# Editing a nanobody against UPF0102 protein UX98_C0014G0012

The target, UPF0102 protein UX98_C0014G0012 from the Parcubacteria group: MWWGKDPILPDWNSRKAVGQWGEEVAALYLKNKGYIIVARHWTHRIGELDIVTRGKDGRIIFVEVKTRTSNRFGSPEDAIGPWKQERLRRTANVYMLKNRLQDVPYQIDSVAVIYDYALKQTTIRHLENVINADR

The starting binder, a 119-residue nanobody: QVQLVESGGGLVQAGGSLRLSCAASGSISVIDSMGWYRQAPGKQRELVAAIYGSGRKIYADSVKGRFTISRDNAKNTVYLQMNSLKPGDTAVYYCNLVLLRENTLTPYWGQGTQVTVSS

Predicted structure:
């Protein structure tokens, strides 16, 4: 009996499908780590937030989700560029204001969902606090 | 060790219904998704329906409105209700389970069950 590839893979030609798949995997990973998901795909005219969580200590953790494929062991996680960092920080601040959380600390993490085509395996890399809050 | 036990396949007349079941047992960690794939002779295996741990469901376009996927979380069991069956639904149907172990997704597959729809 022949097994196909990894089940529940997105149509890689569809940015929407790839984004939805990555967000689902990231959300599952975060829940398993003990994070509480409070919002997903939060949209405002100035920007979007992929996943908003509350950590164990009550801190708000905004999670930027990246989806990548690889023919080898995964590539190093690239830093979020300065423009994207500023946009995320501004959008996070709007979220905190609209939800009356101004006195609650927050951080911005990244989660990469990486499908390795050669190994036919999905792995998750979580980098904490990747955007400096003092900006 | 993960075991998948499938049931509910068989021969049915066009327009009829079948209900597939798949029970997962063994070392069940966090479930990413459960679902059904099918493969007809001479064709590639295709997704039929899946349900994520979140409860979100997806369906192939060819089965939307006719098939319904559901899950019993307490029993780690997924069901596929197949209504208004057509000869084109004839295939071997495979149960699929995807588990999250730490930071890796690992798929598991059933042995498959034949569904034959006669005209």
């Amino acid at each position: 009996m022949w097994w196909g590839k990894d089940p529940i893979l997105p149509d890689w030609n569809s940015r929407k499908a790839v984004g939805q798949w990555g967000e689902e995997v990231a959300a599952l990973y975060l829940k398993n780590k003990g994070y509480i998901i409070v919002a997903r795909h939060w949209t405002h005219r100035i920007g979007e937030l992929d996943i908003v969580t509350r950590g164990k200590d009550g801190r708000i953790i905004f999670v930027e989700v990246k989806t990548r494929t690889s023919n080898r062991f995964g590539s190093p996680e690239d830093a979020i560029g300065p423009w994207k960092q500023e946009r995320l920080r501004r959008t996070a601040n709007v979220y905190m204001l609209k939800n009356r959380l101004q006195d609650v600390p927050y951080q911005i993490d990244s989660v990469a969902v990486i499908y390795d085509y050669a190994l036919k395996q999905t792995t998750i890399r979580h980098l904490e606090n990747v955007i400096n809050a003092d900006r | 060790q993960v075991q998948l036990v499938e049931s509910g396949g068989g021969l049915v007349q066009a327009g009829g219904s079948l209900r597939l079941s798949c029970a997962a047992s063994g070392s069940i960690s966090v479930i990413d998704s459960m679902g059904w794939y099918r493969q007809a002779p001479g064709k590639q295996r295709e997704l039929v329906a899946a349900i994520y741990g979140s409860g979100r469901k997806i369906y192939a376009d060819s089965v939307k409105g006719r098939f319904t996927i559901s899950r019993d979380n307490a029993k780690n069991t997924v069901y596929l209700q197949m209504n208004s069956l057509k000869p084109g639904d004839t295939a071997v149907y495979y149960c699929n389970l995807v588990l999250l172990r730490e930071n890796t997704l690992t798929p598991y597959w059933g042995q498959g069950t034949q569904v034959t729809v006669s005209s």

The site spanned a loop near the target's N-terminus (W3 to I8), a helical face (Q20 to N32) and a strand (Q121 to I124). In the starting model, the nanobody's CDR1 and CDR2 met the helix, CDR3 reached both helix and strand, and residues from the framework, CDR2 and CDR3 covered the loop. Numbering is sequential along each chain, not by an antibody scheme.

All structures and outcomes here were computed from models of the complex, not measured. Each trial edited the binder and was compared with the reference, the best design up to that point.

## 1. N103T

N103T, in CDR3, left predicted affinity about the same. Threonine lost asparagine's additional hydrogen bond to the backbone of target I124, but kept the backbone-to-backbone bond and the packing there. The extra bond therefore seemed dispensable. The starting design remained the reference.

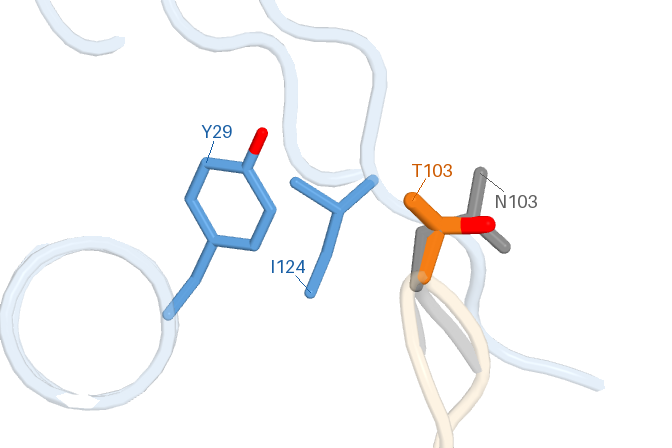
N103T near target Y29 and I124, with the old side chain gray, the new one orange and target residues blue. Here and below, any dashes link polar atoms that lie close in one sampled model; the description keeps to bonds found in a majority of the models.

## 2. I31R

With I31R in CDR1, predicted binding hardly changed. Isoleucine and arginine both only grazed target L28, so the new charge probably had little to act on. The edit was not kept.

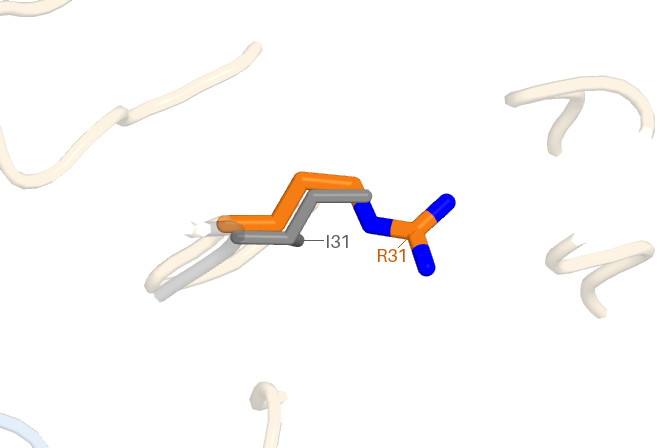
I31R, with no target residue close enough to be drawn.

## 3. L100F/N103L

The CDR3 pair L100F/N103L was predicted to destabilize the complex severely. In the reference, L100 rested against target L28, Y29 and N32, while N103 bonded to target I124. The variant could not be placed reliably, leaving no new contacts to explain the loss or to separate the edits. Both were discarded.

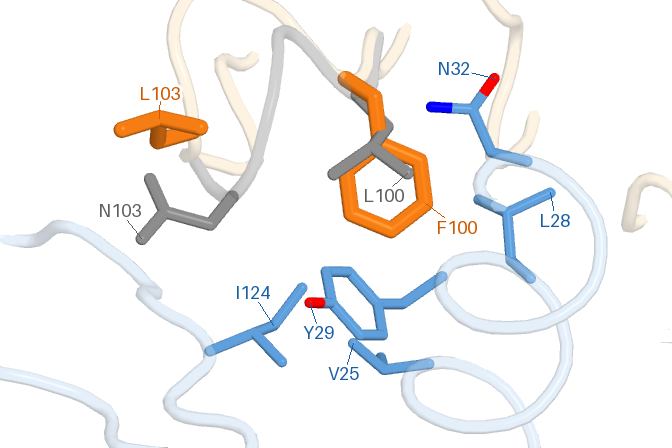
L100F/N103L laid onto the earlier design's pose, near target V25, L28, Y29, N32 and I124.

## 4. T104Q

T104Q, also in CDR3, had no clear effect on predicted affinity. Threonine's packing against target Q121 became a hydrogen bond from glutamine, while binder S54 lost its bond to target E24. A new hydrogen bond need not bring a net gain, partly because polar groups must give up water to form it. The reference stayed.

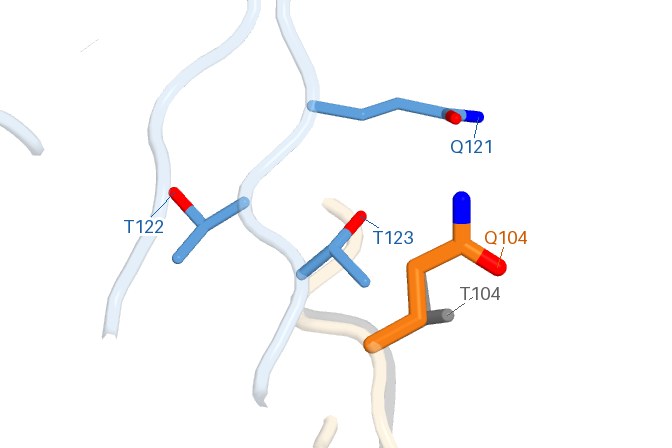
T104Q beside target Q121, T122 and T123.

## 5. S33D/Y52D

Predicted affinity fell with S33D/Y52D. In the reference, S33 of CDR1 skimmed target I8 and Y52 of CDR2 leaned against it. Aspartates would be poor partners for that hydrophobic side chain and might be repelled by target E24. This was only an inference, since the variant's placement was uncertain and neither edit was tested alone. Neither was kept.

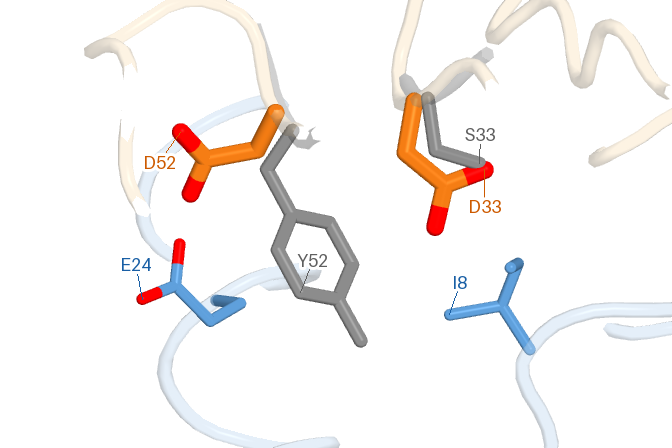
S33D/Y52D laid onto the earlier design's pose, near target I8 and E24.

## 6. R56K

R56K, in CDR2, was predicted to leave the complex about as stable as before. Arginine had formed a hydrogen bond to target Q20 and a salt bridge with target E24, whereas lysine made only glancing contact with them. Those polar interactions apparently contributed little overall. The reference was unchanged.

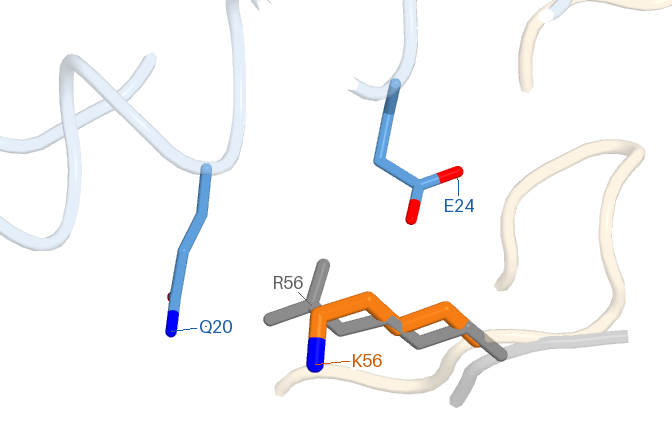
R56K beside target Q20 and E24.

## 7. R56L/N103I

R56L/N103I was predicted to boost binding. Leucine replaced arginine's polar interactions with packing against target E24, and isoleucine retained only the backbone-to-backbone bond with target I124. Elsewhere, binder Y52 gained contact with target E24 and binder P107 with target D6, while binder Y37 lost its contact with target P7 and its bond to the backbone of target I8.

Leucine may have suited the hydrocarbon stem of the glutamate, and β-branched isoleucine favors an extended backbone, though the similarly branched threonine had not helped. Neither edit could be credited alone. Both entered the new reference.

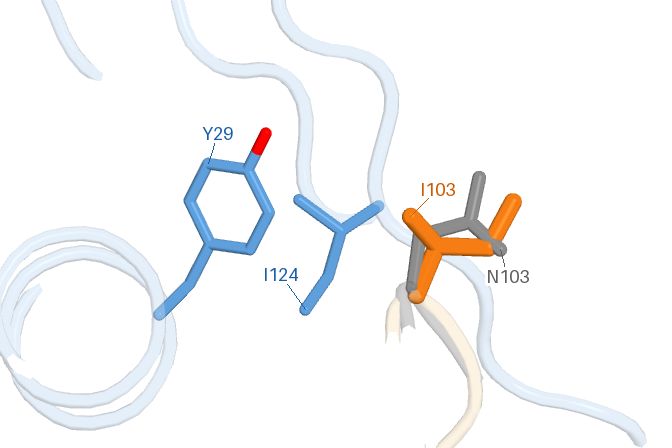
N103I near target Y29 and I124.

## 8. Y52K/V98A

Y52K/V98A made predicted affinity fall sharply. Y52 had lain against target W21 and E24, but lysine found no consistent partner. In CDR3, V98 had covered target P7, whereas alanine merely brushed target I8. The nanobody also bound in a different orientation. Losing an aromatic ring and a branched side chain together plausibly removed too much packing, and the pair was dropped.

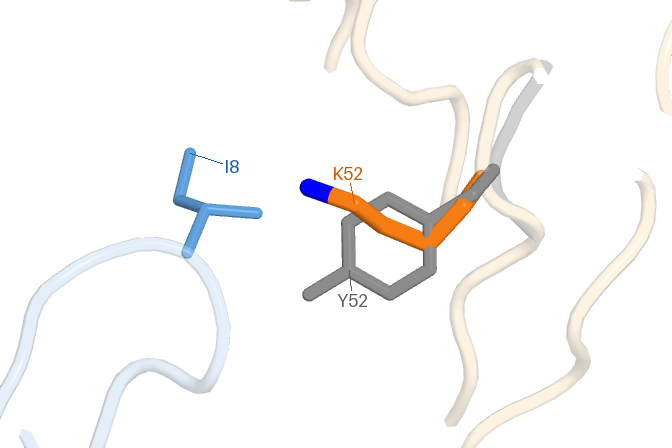
Y52K near target I8, with the old binder laid onto the new pose.

## 9. G35S

G35S, in CDR1, was predicted to diminish binding. Glycine had sat just within reach of target I8, while serine made no lasting target contact. The binder shifted, and its P107 lost contact with target D6. Even a small side chain may have disturbed the fit here, so glycine stayed.

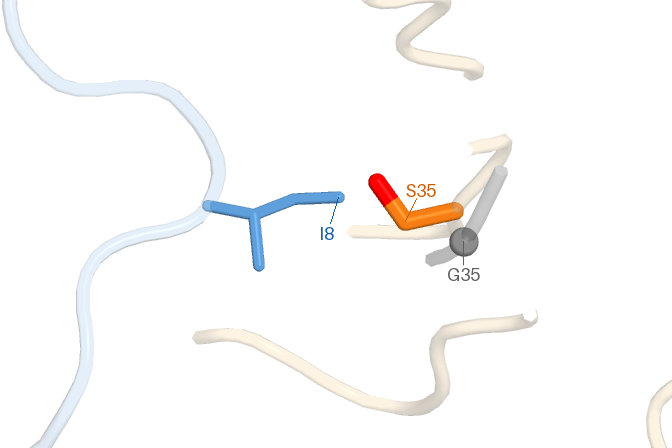
G35S near target I8.

## 10. D32N

Predicted affinity rose with D32N in CDR1. Both side chains rested against target L28, so the contacts did not explain the gain. Asparagine resembles aspartate in size but is neutral, which may have been more favorable beside a leucine and near the acidic target E24. D32N joined R56L/N103I in the reference.

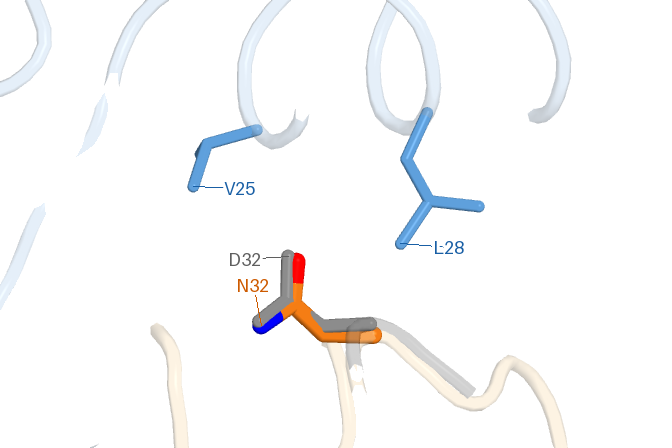
D32N beside target V25 and L28.

## 11. V30T/S54Y

V30T/S54Y was predicted to destabilize the complex greatly. In CDR1, threonine kept valine's contact with target L28 and added packing and a hydrogen bond with target N32, which binder L100 also gained as a partner. In CDR2, tyrosine gave up serine's hydrogen bond to target E24 and reached target K31 and I37.

The added contacts evidently did not compensate. The bulky tyrosine may have fitted poorly, or the more polar threonine may have carried a cost, but the pair could not settle this. Neither edit was retained.

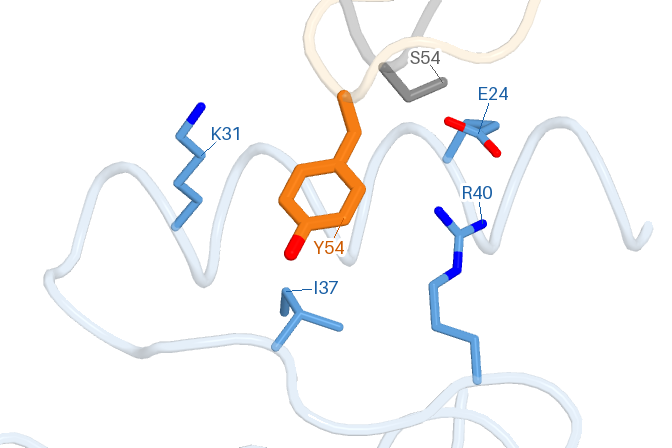
S54Y among target E24, K31, I37 and R40.

## 12. L100I

With L100I in CDR3, predicted affinity fell. Leucine had reached target L28 and Y29, but isoleucine reached only L28. New contacts of binder Y52 with target W21 and binder L105 with target I124 did not make up the difference. Since the two side chains are isomers, shape probably mattered more than hydrophobicity. Leucine stayed.

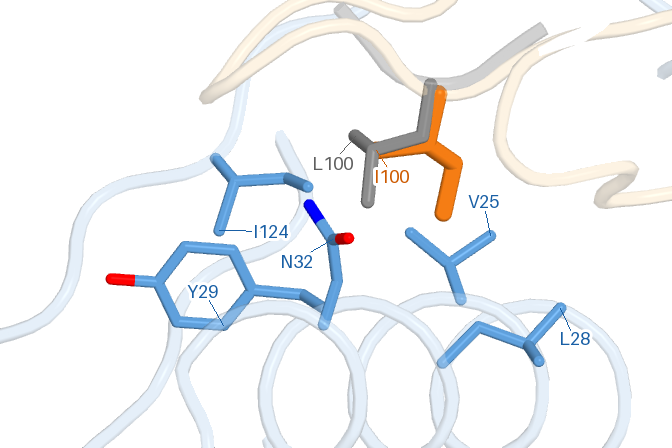
L100I among target V25, L28, Y29, N32 and I124.

## 13. I58V

I58V, in CDR2, made little difference to predicted binding. Either side chain was only marginally in touch with target Q20, consistent with a position at the rim. Binder Y52 picked up target W21 and binder W109 picked up target D6, without evident benefit. The edit was not carried forward.

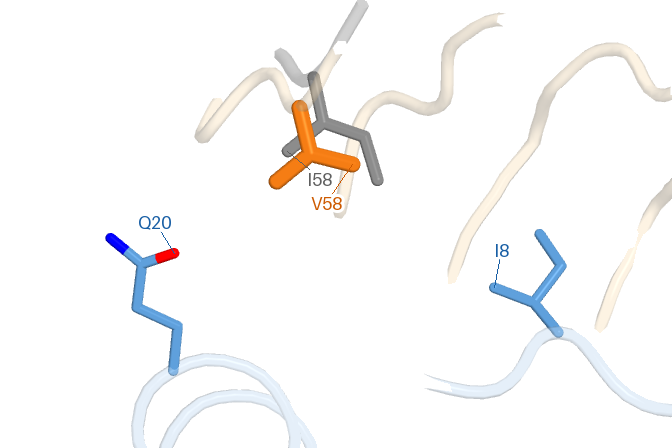
I58V near target I8 and Q20.

## 14. L105V

The CDR3 edit L105V was predicted to diminish binding. Valine preserved the packing and backbone hydrogen bond with target T122 but lost leucine's contact with target V25, while binder L100 gained target N32. The shorter side chain seemed unable to bridge from the target's strand to its helix. The reference kept L105.

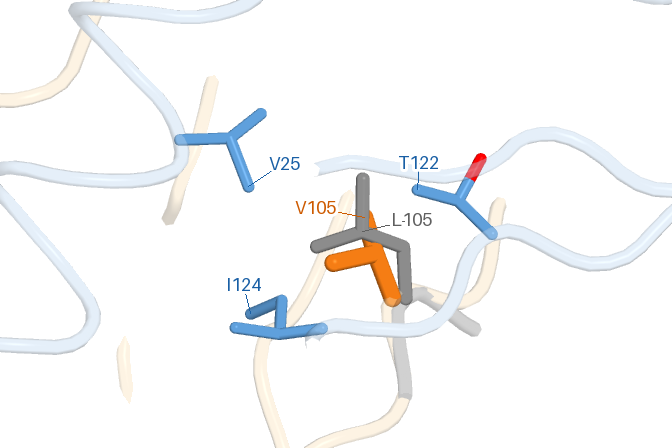
L105V beside target V25, T122 and I124.

## 15. V30W

V30W, in CDR1, was predicted to stabilize the complex. Valine had touched target L28, whereas tryptophan lay against target K31 and N32. Its broad ring probably covered more of the helix end, and such rings pair well with lysine's long side chain.

Binder Y52, L100 and W109 also gained contact with target W21, N32 and D6, respectively, while the binder's own N32 eased away from target L28. V30W was added to the reference.

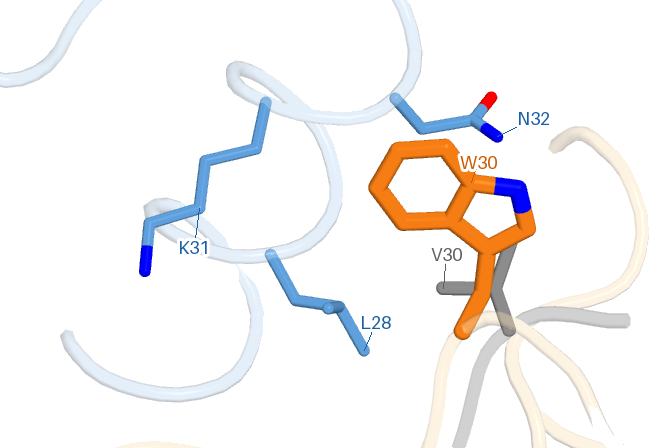
V30W beside target L28, K31 and N32.

## 16. L100F

Predicted affinity fell steeply with L100F alone. Phenylalanine kept leucine's contacts with target L28, Y29 and N32 and added target I124. However, binder I103 and L105 lost their backbone hydrogen bonds to target I124 and T122, and L105 lost target V25. A new bond from binder T104 to the backbone of target T122 did not rescue it, nor did contacts of binder W30 with target L28 and binder R45 with target W2.

The ring probably pushed CDR3 out of its strand pairing, which may also help explain trial 3. The edit was discarded.

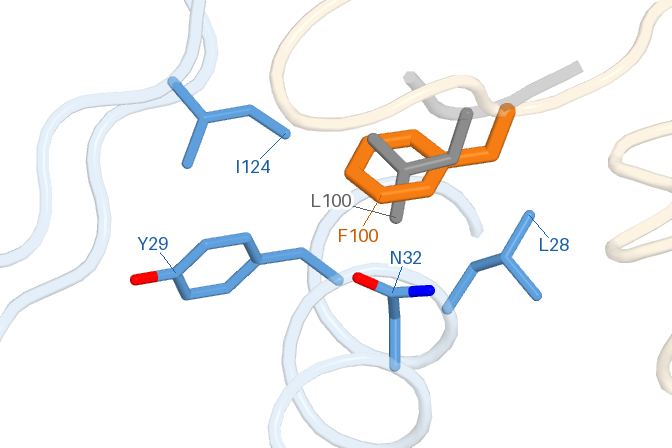
L100F among target L28, Y29, N32 and I124.

## 17. T104V

T104V left predicted affinity essentially level. Valine sat against target Q121 as the similarly shaped threonine had, and binder W30 gained contact with target L28. Together with trial 4, this suggested a position tolerant of both polar and nonpolar side chains. The reference stayed as it was.

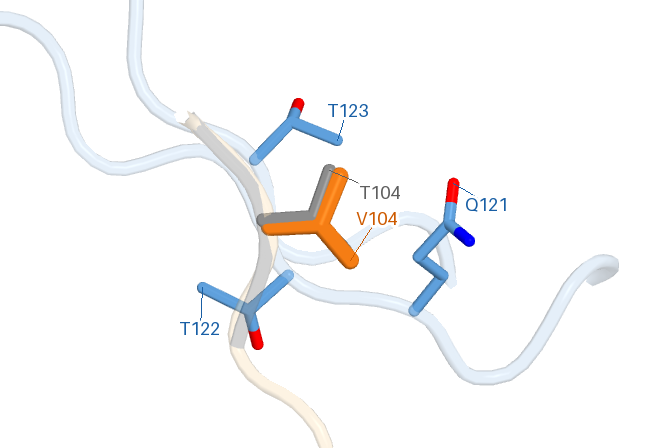
T104V beside target Q121, T122 and T123.

## 18. N32W

N32W, in the binder's CDR1, was predicted to destabilize the complex. Asparagine had only skimmed target E24, V25 and L28, while tryptophan pressed against them and target W21. The nanobody shifted, its Y52 lost target W21 and E24, and its Y37 lost target I8. The large ring apparently won its contacts by displacing useful ones, so asparagine stayed.

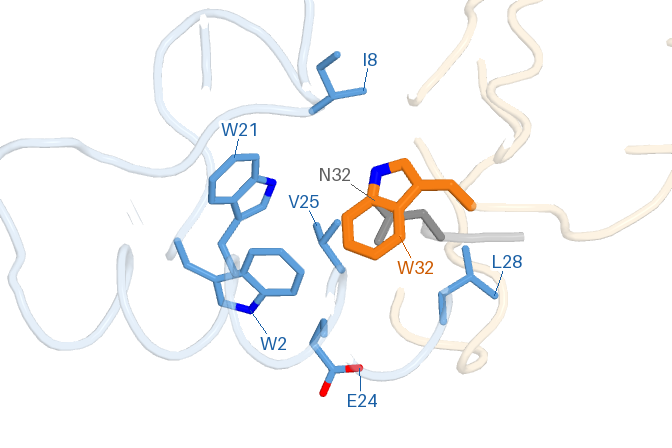
N32W among target W2, I8, W21, E24, V25 and L28.

## The resulting design

The best design carried V30W/D32N/R56L/N103I. Its predicted affinity was far above that of the start, and its interface was modelled with confidence.

Its sequence: QVQLVESGGGLVQAGGSLRLSCAASGSISWINSMGWYRQAPGKQRELVAAIYGSGLKIYADSVKGRFTISRDNAKNTVYLQMNSLKPGDTAVYYCNLVLLREITLTPYWGQGTQVTVSS

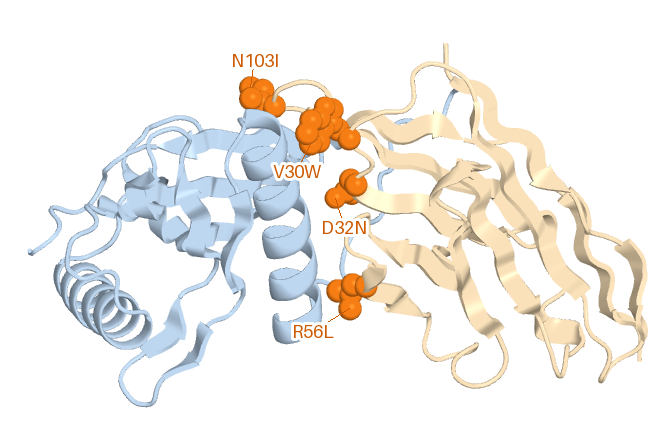
The whole final complex, with the target pale blue, the binder pale orange and side chains that differ from the start as orange spheres.

## What this target wants from a binder

The predictions favored a CDR3 paired backbone to backbone with the target's strand, through binder I103 to target I124 and binder L105 to target T122. Leucine was preferred at binder position 100, against target L28, Y29 and N32, and at 105, where it reached target V25. Position 104 was permissive.

Along the helix, the models favored tryptophan at binder position 30 against target K31 and N32, and a small neutral residue at 32. With support only from paired edits, they also favored Y52 against target W21 and E24, S54 bonded to target E24, and L56 together with I103. A salt bridge from position 56 appeared unnecessary.

The target's N-terminal loop was covered by binder Y37, R45, A50, Y94, N96, V98, P107 and W109, most of them never varied, and glycine was preferred nearby at 35.

The predictions argued against aromatic bulk at binder positions 32 and 100, β-branched replacements for L100 or L105 and, less certainly, charge at 52. Added contacts were no benefit when they came at the cost of the strand pairing or the existing packing.